Edits to a minibinder against a Streptomyces acyl carrier protein

A serine set between an aspartate and a leucine marks the binding site on this acyl carrier protein from an unclassified Streptomyces. In this family, that serine carries the phosphopantetheine arm. The structures and binding effects described here are plausible, but all were computed and none measured.

Target sequence: MDSMRIDTDRATRRALIRDVAVAIFSAEPAAVEAATDFEKDLDVDSLLAVEFVVELESVLGVPLHVDQIPALMAGLDGAYDTVAETAGW

Starting binder: SEEDLEEIEELIEAAFDLIDRFIKKVRRKSKGEDEEEVEEYIERRVSRTMELFAQRIRRQFFN

Predicted starting complex, target first:
Amino acid sequence: MDSMRIDTDRATRRALIRDVAVAIFSAEPAAVEAATDFEKDLDVDSLLAVEFVVELESVLGVPLHVDQIPALMAGLDGAYDTVAETAGW
Amino acid sequence: SEEDLEEIEELIEAAFDLIDRFIKKVRRKSKGEDEEEVEEYIERRVSRTMELFAQRIRRQFFN
């Protein structure tokens, strides 16, 4: 999975995270972009949050932990910041 | 190793906390509904999540 330097492209990585949220939460892209709390704004339950973490790890190749769920649920920018900090972007 | 066992225990504890939150939420929102259908739904959702945790543990600590 490590074949290119496009992993420094914030917009591409953010879009991948959005696409995972759209798929896992069954939500509209605009709703994902607007949400500041996925659990409250998109009615994400704790088990969907686990699925989100699992899929993010698979798509992005970054080892995430369920302890990070509160931060990952803090909207798309919160999710991006959390993943970037873990990955060392 | 002892560090691996501690990490596994922490992951299991987190899984139970997340599952417990889910069950409590579903039961609260489903008061007055068919109890058998609610419990079957809970079992299905929880079982799926337990499988994800088991796969994660296997992949992270045994592969």

The 63-residue binder initially laid two helices across the serine, target S46, and the nearby hydrophobic target residues L47, V50, V66 and I69, with basic side chains reaching the surrounding acids. Each variant was compared with the working design, the best so far. All edits refer to the binder.

L52K+R56K+Q60E altered the second helix, where L52 lay against target E51, R56 bonded to target E57 and the L64 backbone, and Q60 had no steady partner. The variant ranked higher and became the working design. K52 added a salt bridge to target E55, while K56 kept the arginine's bonds and also packed against target V54. The lysines plausibly suited this acidic edge, although E60 sat near the like charge of target E57 and no edit could be credited alone.

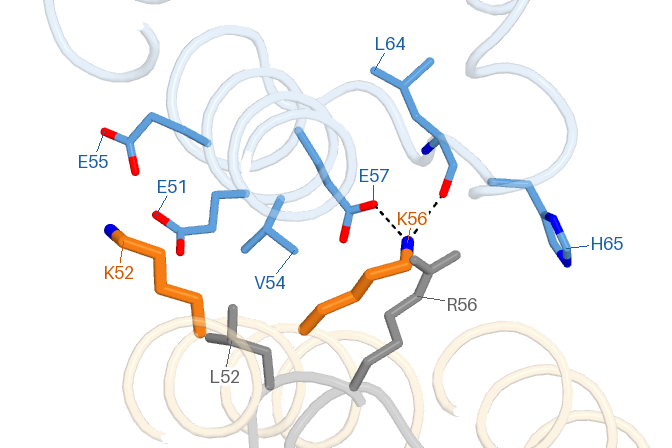
R56K and L52K near target E51, V54, E55, E57 and L64, with old side chains in gray, new ones in orange and target residues in blue. In every panel, a dashed line is a polar contact in that particular model; the text counts only contacts that most of the models share.

K56R restored arginine where the lysine met target V54, E57 and the L64 backbone. The modelled interaction became much weaker. R56 kept the packing and backbone hydrogen bond but lost the salt bridge, suggesting that, in this background, lysine placed its charge better.

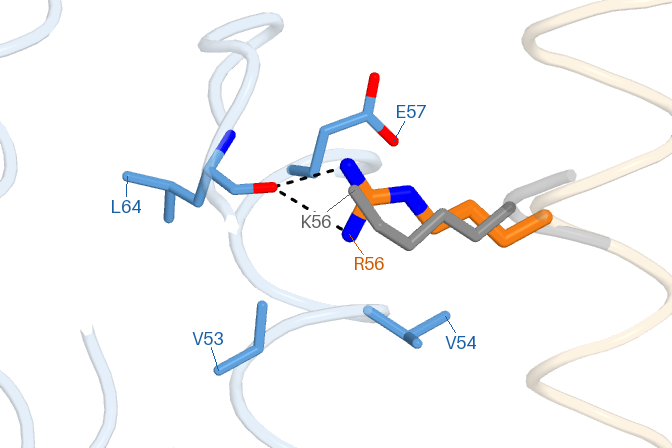
K56R beside target V54, E57 and L64.

V46W enlarged a second-helix residue that only grazed target L47. It scored far below the working design. Tryptophan made no more contact, and binder I19 lost its packing on target L47, so the bulky ring may have disturbed its neighbours.

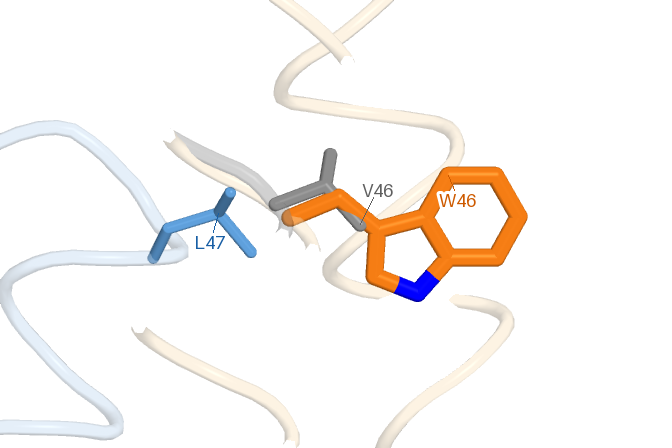
V46W beside target L47.

R45W+R48V+T49H replaced two arginines, paired with target D45 and E51 respectively, and a threonine that touched target L47 and V50 and hydrogen-bonded to E51. This combination was predicted to be strongly deleterious. The binder could no longer be placed reliably. Losing two salt bridges while adding two rings was a likely cause, though the effects could not be separated.

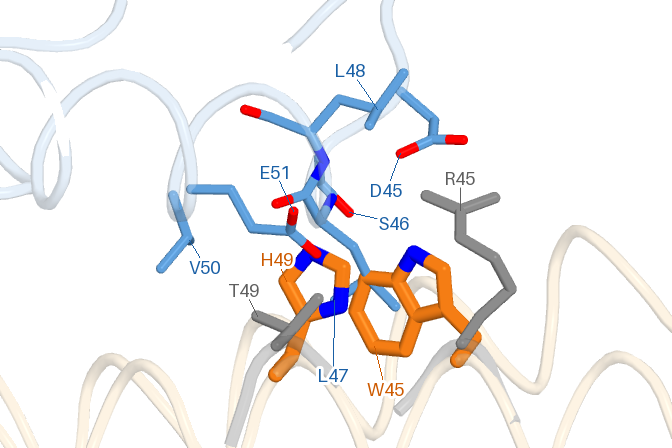
T49H and R45W, overlaid on the earlier pose, near target D45, L47, V50 and E51.

E60M removed the binder's negative charge near target E57. The ranking hardly moved, and E60 was retained. Methionine found no steady partner, and the apparent repulsion had probably cost little.

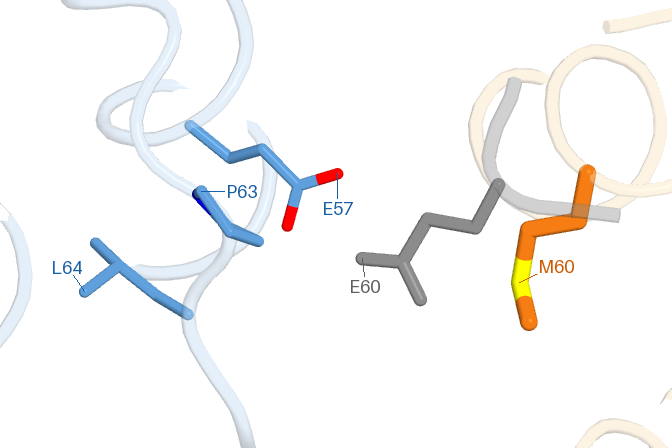
E60M near target E57, P63 and L64.

L18Y changed a first-helix leucine that packed on target S46 and V50 and shared a backbone hydrogen bond with S46. The edit was expected to enhance affinity and was carried forward. Tyrosine preserved those contacts and reached target I69, while binder F22 gained a backbone hydrogen bond with target S46. The longer aromatic side chain probably covered more of the hydrophobic patch.

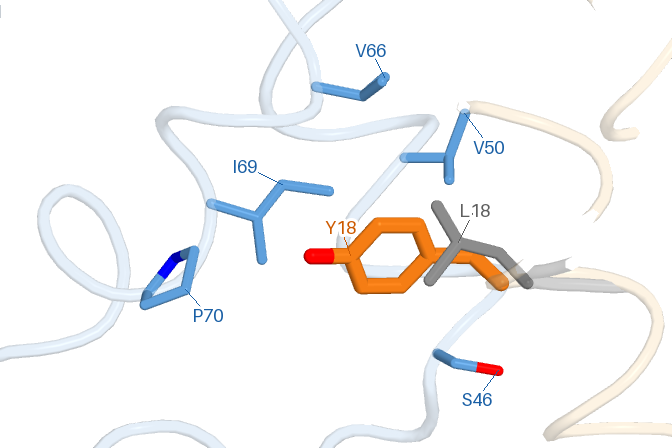
L18Y among target S46, V50, V66, I69 and P70.

L11A shortened a first-helix residue that rested on target H65. This variant scored above the working design and replaced it. Alanine had no steady contact, and binder K52 lost its bridge to target E55, but binder A14 and Y18 now packed on target V66 and binder R21 paired with target E39. Removing bulk may have let the helix settle closer.

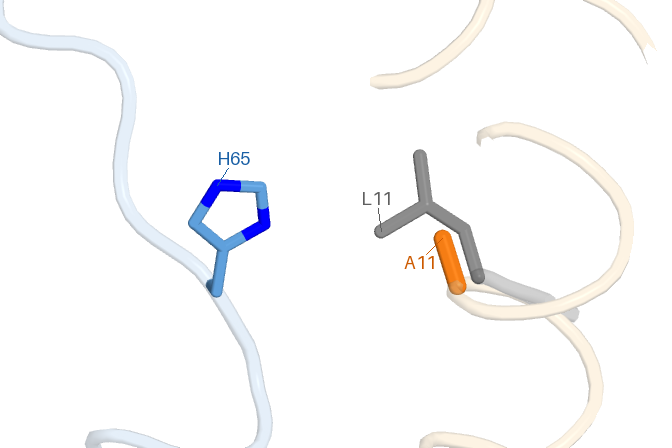
L11A beside target H65.

In A15M+F22H+R48K, the original alanine brushed target V66, the phenylalanine packed on target D45 and L47, and the arginine paired with target E51. The variant ranked far lower, and no dependable pose emerged. A smaller, polar ring might have covered target L47 poorly, but either accompanying edit could also have contributed.

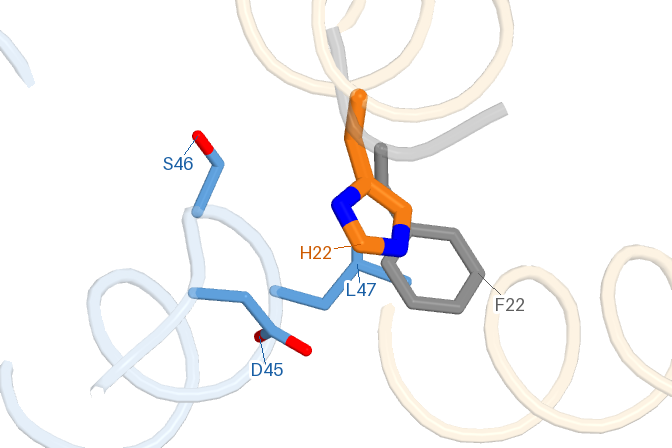
F22H beside target D45, S46 and L47.

E10R reversed the charge of a first-helix residue with no lasting target contact. It was predicted to be neutral and was not kept. Arginine also found no partner, apparently lying too far from the target's acids to help.

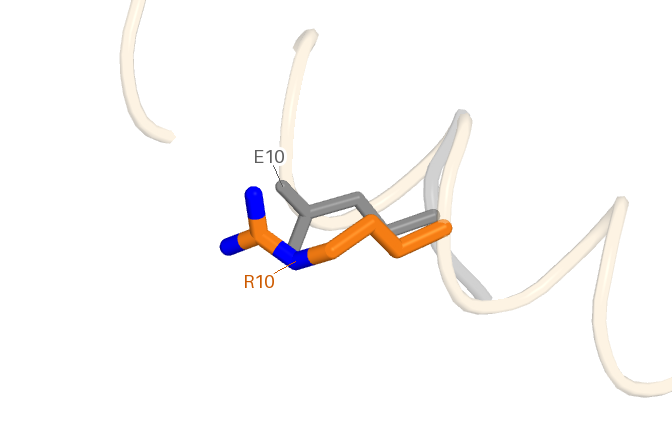
E10R, with no target residue close enough to show.

A14I+T49M+K52R involved an alanine against target V66, the threonine against target L47, V50 and E51, and a lysine then paired with E51. The modelled interaction stayed about as strong, leaving the working design in place. I14 additionally touched target D67, whereas M49 and R52 kept their packing but lost their polar bonds to target E51. Gains and losses may have cancelled, or each may have been minor.

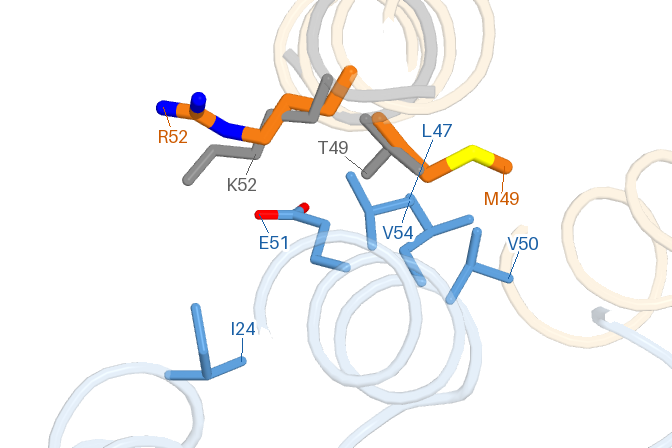
T49M and K52R near target I24, L47, V50, E51 and V54.

F53L+R59K+E60I altered the second helix, where F53 packed on target V66, R59 touched target S58 and paired with E57, and E60 lay against that same glutamate. A large reduction in affinity was expected. L53 only skimmed target V50 and V54, K59 traded the salt bridge for a hydrogen bond to target S58, and I60 had no steady contact. Lost aromatic packing on target V66 was one possible explanation.

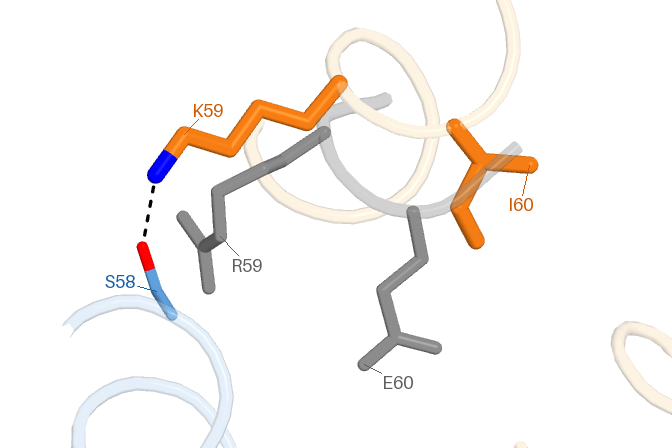
R59K and E60I near target S58, with the old binder overlaid on the new pose.

Q55N trimmed a second-helix glutamine that had no stable partner. It scored level with the working design and was set aside. Asparagine likewise made no steady contact. Binder R21 lost its bridge to target E39 and binder R59 some packing, so those contacts seemed to matter little.

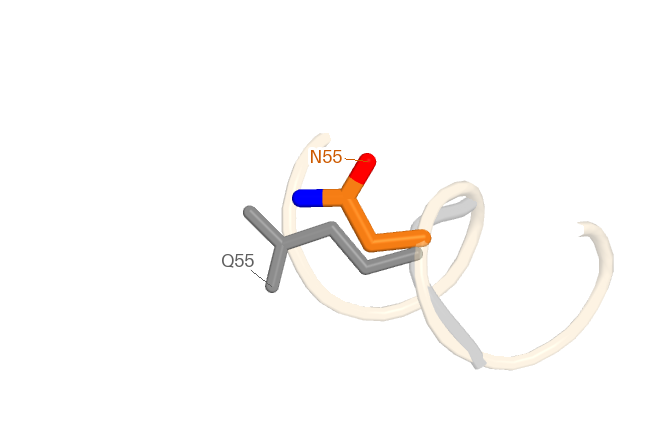
Q55N, with no target residue within drawing distance.

R59K, made alone, replaced the arginine that met target E57 and S58. The ranking was essentially unchanged, and R59 stayed. Lysine made only a glancing contact with target S58, implying that this salt bridge was dispensable. The decline with F53L+R59K+E60I therefore more likely involved the other two edits.

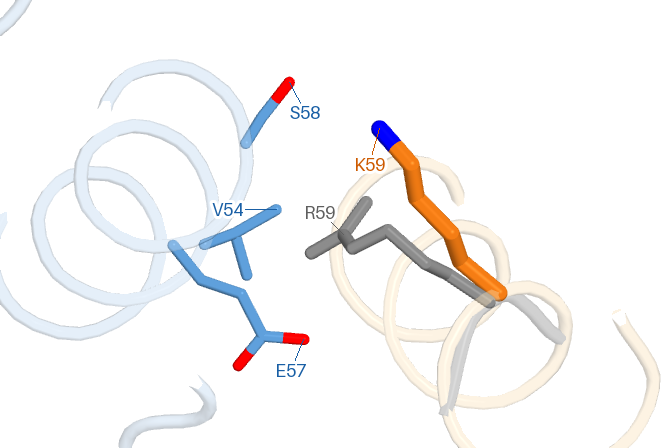
R59K near target V54, E57 and S58.

F22L exchanged the first-helix ring lying on target D45 and L47 for a smaller aliphatic group. The edit was predicted to be highly deleterious. The binder's placement became uncertain, suggesting that hydrophobicity alone could not replace the broad phenyl face.

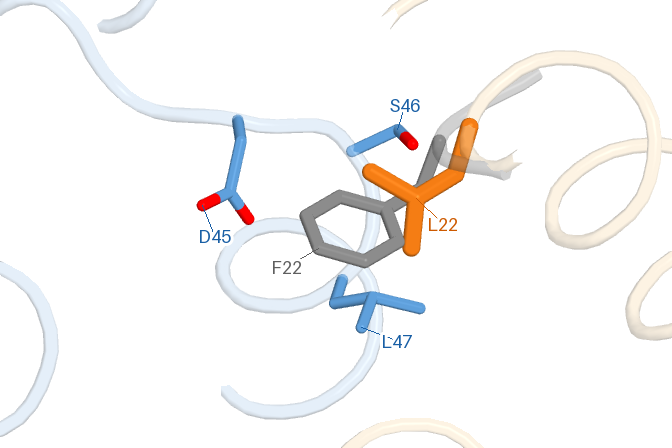
F22L, overlaid on the earlier pose, beside target D45, S46 and L47.

A15L+R48S+K56L changed the alanine at the edge of target V66, the arginine paired with target E51, and the lysine bonded to target E57 and the L64 backbone. It scored far below the working design. L15 gained packing on target V50, but S48 scarcely reached target E51, and L56 packed on target V54 and E57 without either polar bond. The added hydrophobic contact probably could not offset the lost charge pairs, although no edit was isolated.

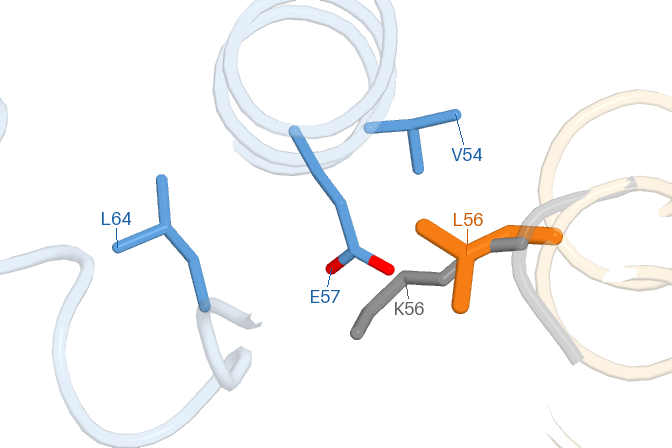
K56L beside target V54, E57 and L64.

F22I put a β-branched side chain in place of the ring on target D45 and L47. The modelled interaction weakened sharply, and no reliable binding geometry was found. As with leucine, the likely deficit was the size and flat shape of phenylalanine.

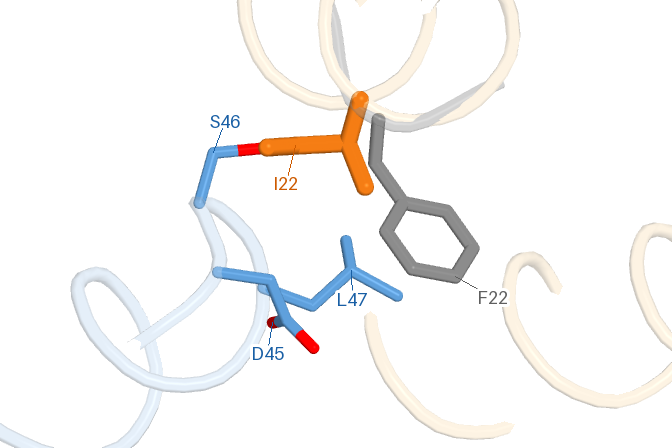
F22I, overlaid on the earlier pose, beside target D45, S46 and L47.

The best design carried L11A+L18Y+L52K+R56K+Q60E. It ranked far higher than the starting binder and had a confidently predicted interface.

Final binder: SEEDLEEIEEAIEAAFDYIDRFIKKVRRKSKGEDEEEVEEYIERRVSRTMEKFAQKIRREFFN

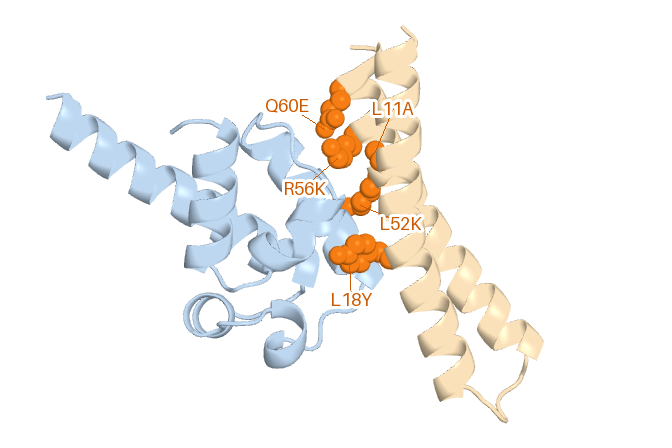
The final complex, with the target in pale blue, the binder in pale orange and side chains that differ from the start as orange spheres.

Overall, the predictions favored two aromatic residues on the binder's first helix: F22 over target D45 and L47, and Y18 across target S46, V50, V66 and I69, with a small residue at binder position 11. On the second helix they favored lysine over arginine at position 56, where it reached target E57 and the L64 backbone. Binder R45, R48 and K52 complemented target D45 and E51, and binder F53 covered target V66, but these were changed only in combinations, so their individual value remained uncertain. Binder positions 10, 55, 59 and 60 tolerated the single edits tried. The predictions argued against replacing binder F22 with an aliphatic residue, placing tryptophan at binder position 46, or removing several of the positive charges facing the target's acidic rim.